# Designing a minibinder for bacterial chorismate mutase

Target, bacterial chorismate mutase: MPQETAPAGDAVPEDLWRLRRSIDNIDAALVHMLAERFRVTREVGVLKAVHRLPPVDVSREEAQVAKLRGMADRAGLDADFAEDFIRRVMAEVVRQHGEIAAERRGS

Starting binder: SKEERREKLFKEYRERLEKALKDQPGRLNSYLGIMNALENAYKDGMPERIIKALAEFLIAFFETLIEELEEAGNKEGAEGAKEMLEFLKELLAQ

Predicted structure:
Amino acid sequence: MPQETAPAGDAVPEDLWRLRRSIDNIDAALVHMLAERFRVTREVGVLKAVHRLPPVDVSREEAQVAKLRGMADRAGLDADFAEDFIRRVMAEVVRQHGEIAAERRGS
Amino acid sequence: SKEERREKLFKEYRERLEKALKDQPGRLNSYLGIMNALENAYKDGMPERIIKALAEFLIAFFETLIEELEEAGNKEGAEGAKEMLEFLKELLAQ
């Protein structure tokens, strides 16, 4: 649905329309949080490349997962879902760190 | 009124963010986007309980982010993240 106002034609119930706008507001916050997270991890990737540190740190990744699972439990979010989500994000971060390291070697 | 205090809080911290992140406009845009989403949630009538839960999640997010930005040596980014953290705490306190 491309419209940012209530749809024309048969009226969508007001409560449903408000919930959909609430979802849109939540989605906007999520996108900006992810964009910022990738911005920060890219900065970390540059530091790792400069200091010749490996792209993957399994110990740190597992600590981050454990911390996130705890937050998910307290928030009422399925912790297994939260773990799957963050591991997908971390995999993309590792891919980007490999690219950064390769770019610095190729110069 | 509660709404007037909230509007003043958003205005104050937008100005603080603009000052703290003047050299990092991408980051500023993201932080302002988060503030806009929260403000729109209030305007759109999202239950306050749910907005406060989102704010609590954002507090944890920024606490972690501050640690990472300091580790990366990004002092300006860390300062902006600290302004966001302070804003969120004041928002929860009303």

All structures and binding outcomes here are computed predictions, and none comes from an experiment.

## The charged contacts

Suppose the binder carries R27K, A41S, D44N and E71S. Is it predicted to bind more poorly than the template, the best design so far (here the starting one)?

Yes, and the edits are dropped. In the template, binder Arg27 forms salt bridges with target Glu36 and Glu43, binder Asp44 with target Arg21, and binder Glu71 with target Arg60. The variant cannot be placed reliably on the target. Weaker charge pairing is a plausible cause, though no edit is isolated.

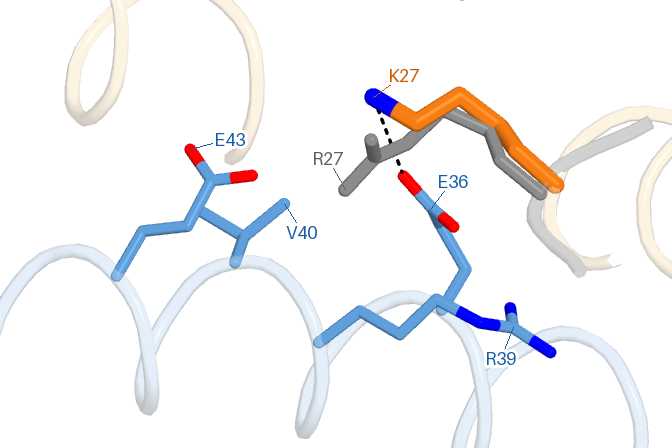
R27K, with the old side chain in gray, the new one in orange, and target Glu36, Arg39, Val40 and Glu43 in blue. In every panel, a dashed line is a polar contact in that particular model; the discussion ignores those that don't recur across predictions.

Is there any binding penalty from E68A?

Yes, a penalty is predicted. Glu68, on binder helix 3, forms a salt bridge with target Arg60 and a hydrogen bond with target Gln64. The variant's binding geometry is uncertain, but alanine's methyl group can make neither interaction, which probably explains the loss. Glu68 stays.

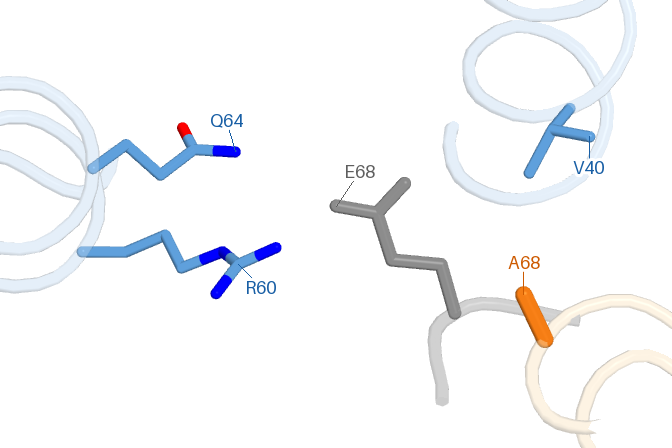
E68A beside target Val40, Arg60 and Gln64.

How do S30L, D44N, L69F and N74D together affect affinity for the target?

Predicted affinity decreases, so the template stands. Binder Ser30 and Leu69 originally rest against target His32 and Val40, respectively, while binder Asp44 pairs with target Arg21 and binder Asn74 hydrogen-bonds to target Glu43. No dependable complex emerges for the variant. Crowding, a lost salt bridge or a new negative charge facing Glu43 could each contribute.

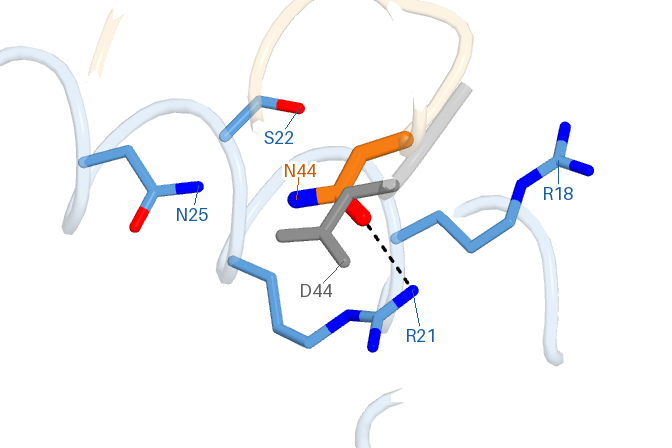
D44N with target Arg18, Arg21, Ser22 and Asn25.

Suppose only S30L and D44N are present. Does that make a poorer binder?

Yes, the prediction is poorer, again without a trustworthy structure, and neither edit is kept. Leucine may fit badly where binder Ser30 meets target His32. Asparagine at binder position 44 could still hydrogen-bond to target Asn25, but lacks the charge for a salt bridge with target Arg21. Either edit, or both, may be responsible.

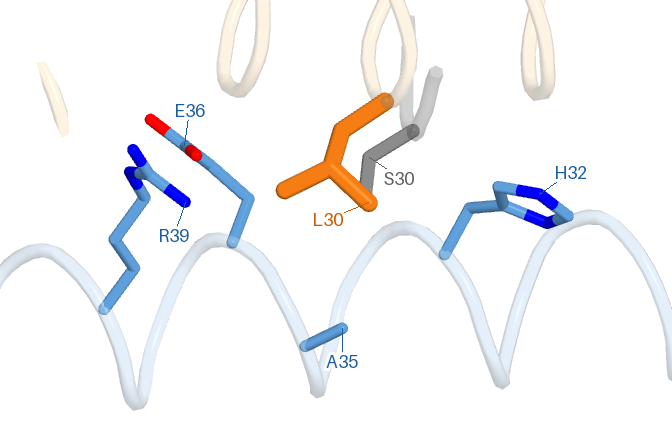
S30L near target His32, Ala35, Glu36 and Arg39.

Do E68T and E71R carry a binding penalty?

They do in the prediction, and both are discarded. The template's Glu68 and Glu71 each form a salt bridge with target Arg60. The edits remove those acids and put a positive charge near that arginine. Attraction may turn into repulsion, although the variant's placement is too uncertain to show it.

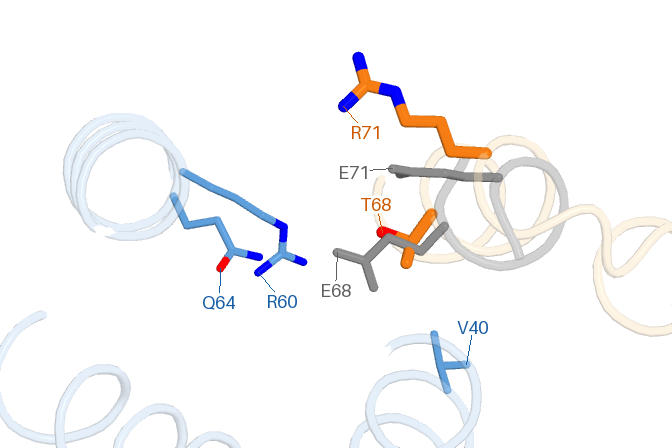
E68T and E71R with target Val40, Arg60 and Gln64.

## Along binder helix 2

What effect does A41S alone have on affinity?

Computed affinity increases, and this variant becomes the template. Binder residue 41 only grazes target Asn25, whether it is alanine or serine. A small hydroxyl group may suit that polar neighbor, but the contacts do not explain the gain. This edit also belongs to the first variant, so a losing combination can hide a useful change.

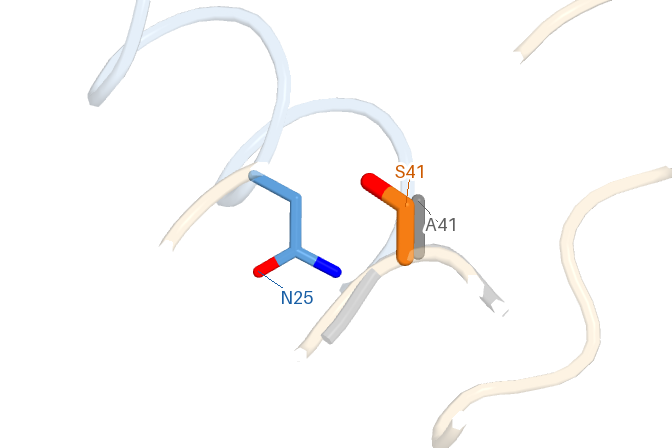
A41S next to target Asn25.

If Y31R, A37D, F57V and F61G are introduced, is binding expected to be poorer?

Yes, far poorer, and the template is unchanged. Binder Tyr31 lies against target Glu36 and hydrogen-bonds to it, binder Ala37 meets target Ala29, and binder Phe57 and Phe61 cover target Met33. The variant has no credible bound arrangement. Stripping out aromatic rings while adding a charge at a nonpolar contact probably undermines the packing, and glycine may also loosen helix 3.

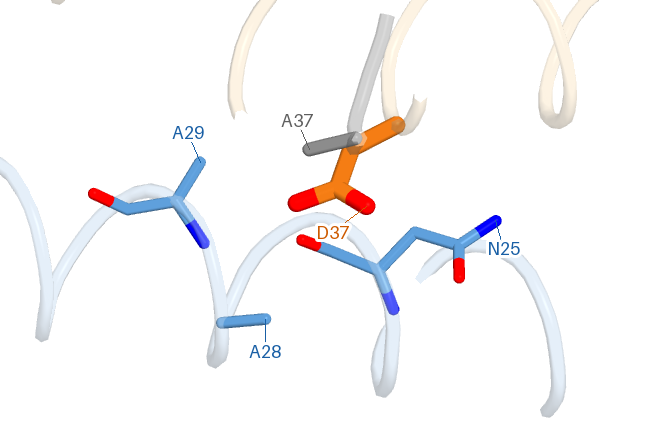
A37D facing target Asn25, Ala28 and Ala29.

Does R27N cost the binder anything?

Yes, it brings a large predicted binding penalty, so Arg27 is retained. This binder arginine lies along target Glu36 and Arg39 and forms salt bridges with target Glu36 and Glu43. With short, neutral asparagine, no reliable complex is found. Arginine's reach and charge appear to outweigh any repulsion from nearby Arg39.

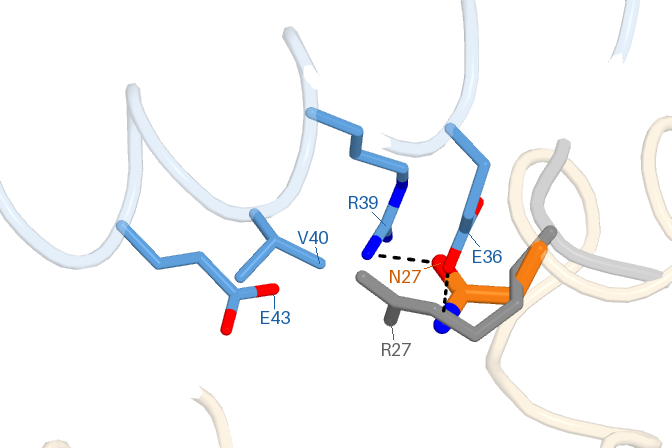
R27N among target Glu36, Arg39, Val40 and Glu43.

## The target surface from Val40 to Leu47

How does affinity respond to G26E and A72I?

Modelled affinity rises, and both edits enter the template. Binder residue 26 only brushes target Arg39 before and after. Binder Ala72 scarcely reaches target Glu43 and Leu47, whereas Ile72 packs against them. The added hydrophobic surface is an appealing explanation, but neither edit is tested alone.

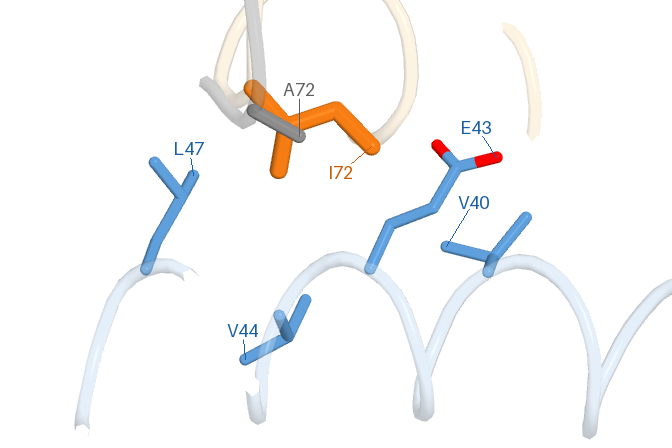
A72I with target Val40, Glu43, Val44 and Leu47.

Suppose N29Q and L69I are added. Is the result a poorer binder?

Yes, it is predicted to be poorer and is set aside. Binder residue 29 stays in marginal contact with target His32, and binder Ile69 sits against target Val40, as leucine does. These contacts leave the loss unexplained. Isoleucine branches closer to the backbone and may fit less well, but the glutamine could also matter.

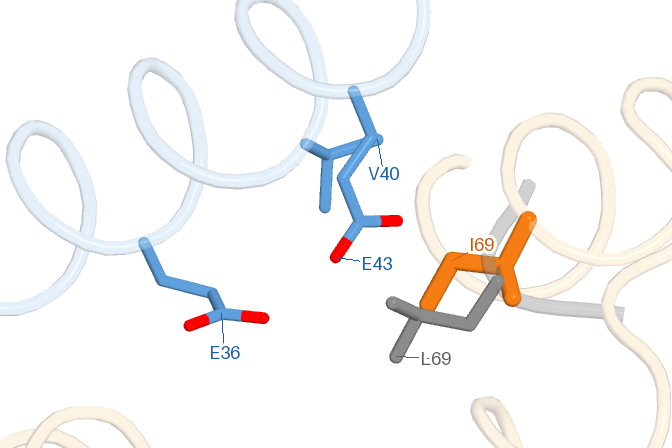
L69I beside target Glu36, Val40 and Glu43.

Is there a binding penalty for L69P?

Yes, a large one is computed, and Leu69 remains. That leucine reaches from binder helix 3 to target Val40. Proline has less reach and lacks the backbone NH used in helical hydrogen bonding, so it probably disturbs both contact and helix. How this variant would sit on the target is unresolved.

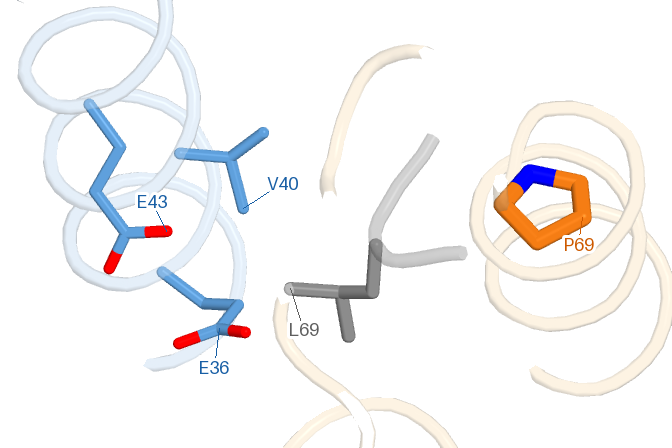
L69P, with the variant laid onto the template's pose, near target Glu36, Val40 and Glu43.

## Around target Arg21, Asn25 and Ala29

What does D44W do to affinity?

Predicted affinity falls, so the edit is rejected. In the current template, binder Asp44 rests against target Arg21, makes a backbone hydrogen bond with it, and hydrogen-bonds to target Asn25. Tryptophan lies against Arg21 and Asn25 and makes a backbone hydrogen bond with target Arg18 instead, but loses the bond to Asn25. Elsewhere, binder Ser30 gains contact with target His32, while binder Phe61 loses target Glu36. Bulk seems a poor substitute for a small acid beside these arginines.

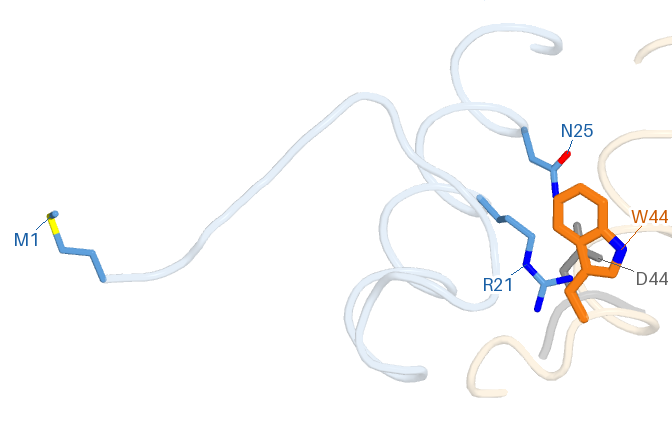
D44W with target Met1, Arg21 and Asn25.

With A37L and L65F in place, would the design bind more poorly?

Yes, far more poorly by prediction, and the template holds. Binder residue 37 extends its contact from target Ala29 to Asn25 and Ala28, and binder residue 65 adds target Arg37 to Glu36 and Val40. Binder Ala60 also meets target Met71 and binder Glu68 meets target Val40, while binder Phe61 leaves target Glu36. More contact need not mean a better fit: the larger side chains may push the helices out of their preferred alignment.

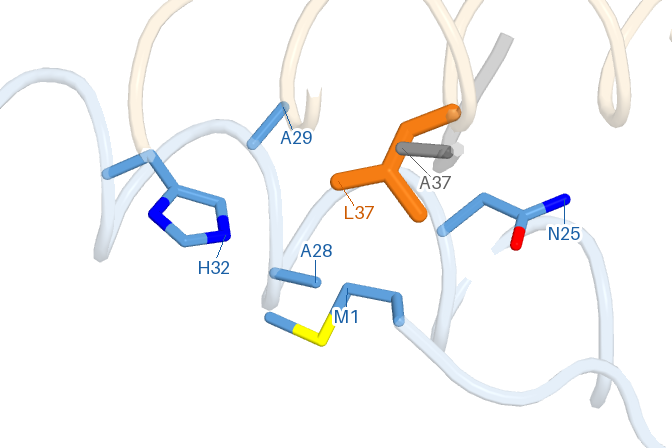
A37L near target Met1, Asn25, Ala28, Ala29 and His32.

Does any binding penalty come with N29D, S41H, D44G and L65N?

Yes, a heavy one is predicted, with no convincing complex, and none is adopted. Binder Asn29 and Ser41 only skim the target, but binder Asp44 hydrogen-bonds with target Arg21 and Asn25, and binder Leu65 leans on target Glu36 and Val40. Glycine removes a polar side chain and asparagine replaces a hydrophobic one. Either could hurt, as could the other edits.

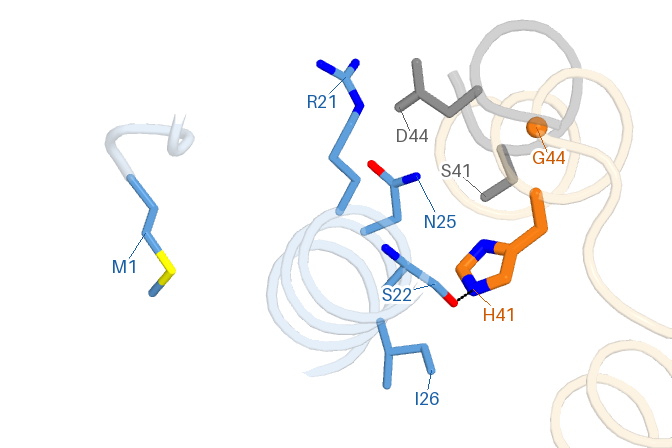
D44G and S41H with target Met1, Arg21, Ser22, Asn25 and Ile26.

## Around target His32, Met33 and Glu36

How does L58I affect the binder's affinity?

Computed affinity increases, and Ile58 joins the template. Both leucine and isoleucine at this position on binder helix 3 touch target Met33. The different branching may suit the flexible methionine, but the contacts reveal no clear reason for the gain.

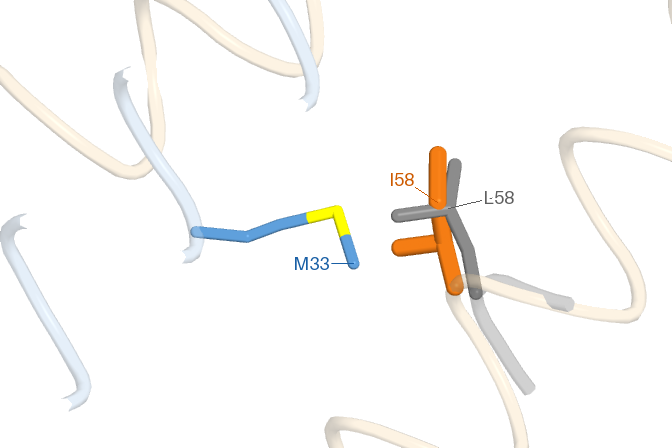
L58I beside target Met33.

Suppose S30T and L92I are present. Is the binder any poorer?

No, it is predicted to be about as good as before, and the template is not replaced. Binder Thr30 keeps serine's hydrogen bond to target Arg39 and adds packing against target His32 and Glu36. Residue 92, on binder helix 4, makes no lasting target contact in either form. The extra packing brings no net benefit in this pairing.

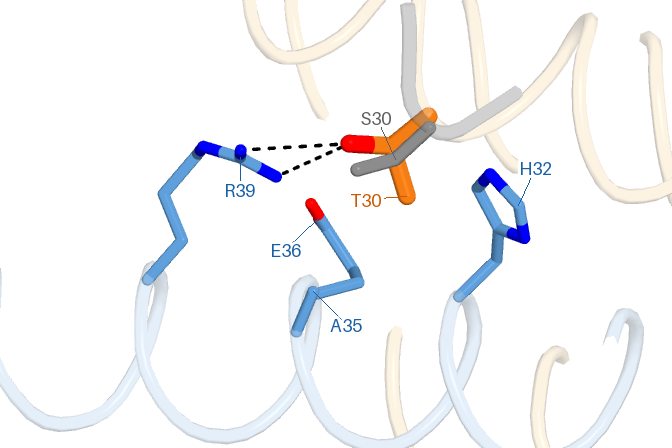
S30T with target His32, Ala35, Glu36 and Arg39.

Is there any binding penalty from combining S30T, R49K, F57A and L65V?

None; the prediction is a bonus, and all four edits pass into the template. Binder Thr30 again adds contact with target His32 and Glu36 while holding Arg39, and binder residue 49 remains without a stable target partner. Binder Ala57 gives up phenylalanine's contact with target Met33. Binder Val65 keeps target Glu36 but releases Val40, which binder Glu68 now touches. Smaller side chains may let helix 3 settle more comfortably, but no single edit can take the credit.

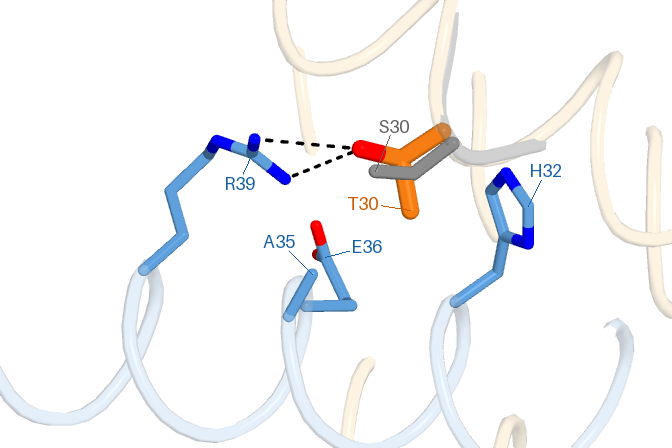
S30T facing target His32, Ala35, Glu36 and Arg39.

What happens to affinity with R27P, I34V, D44S and N74E?

Predicted affinity drops sharply, no reliable structure results, and the edits are discarded. Proline removes binder Arg27's salt bridges to target Glu36 and Glu43. Valine shortens the binder side chain touching target His32, and serine cannot pair by charge with target Arg21. Binder Glu74 may repel target Glu43, to which asparagine hydrogen-bonds. Their individual shares are unknown.

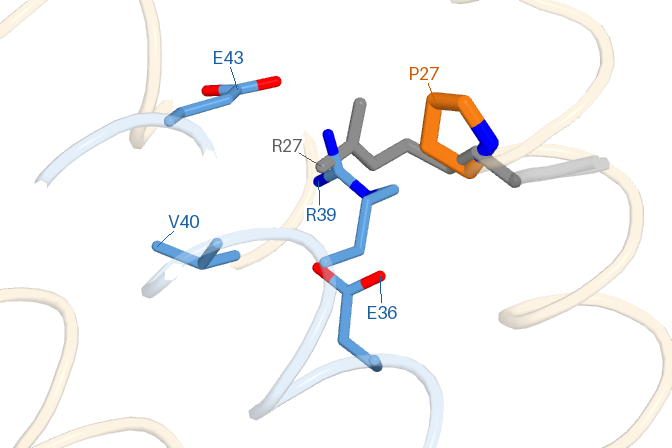
R27P near target Glu36, Arg39, Val40 and Glu43.

## The whole interface

The best design carries G26E, S30T, A41S, R49K, F57A, L58I, L65V and A72I. It is predicted to bind far better than the starting design, with a confidently modelled interface.

Its sequence: SKEERREKLFKEYRERLEKALKDQPERLNTYLGIMNALENSYKDGMPEKIIKALAEAIIAFFETVIEELEEIGNKEGAEGAKEMLEFLKELLAQ

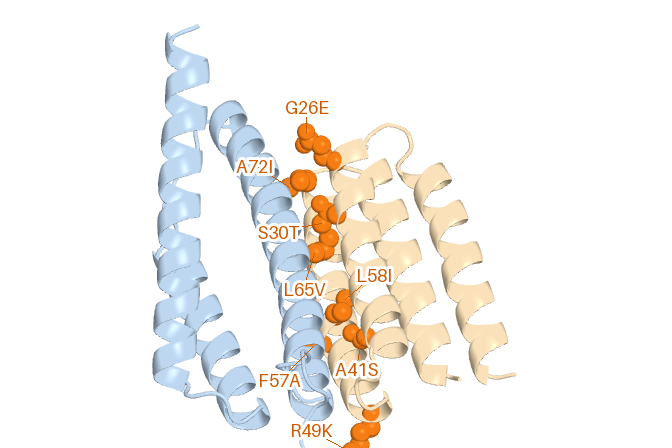
The final complex, with the target in pale blue, the binder in pale orange, and side chains that differ from the start as orange spheres.

The predictions favor complementary charges along the target's helical surface: binder Arg27 for target Glu36 and Glu43, binder Asp44 for target Arg21 and Asn25, and binder Glu68 for target Arg60. Each is supported by an edit made alone. The favored design also has hydrogen bonds from binder Thr30, Tyr31 and Asn74 to target Arg39, Glu36 and Glu43, respectively, though their separate worth is untested.

For packing, the predictions favor hydrophobic side chains sized to their sites. Binder Ile58 and Phe61 cover target Met33, binder Leu69 meets target Val40, and binder Ile72 reaches target Glu43 and Leu47. The unedited binder Met46 lies against target Ser22 and Ile26, and binder Leu54 against target Ala29. Modest size appears to suit the binder's Ala37, Ser41 and Val65.

The predictions disfavor removing the charges at binder positions 27, 44 and 68, placing proline at 69, enlarging 37 and 65 together, and stripping several aromatic rings while putting an acid at 37.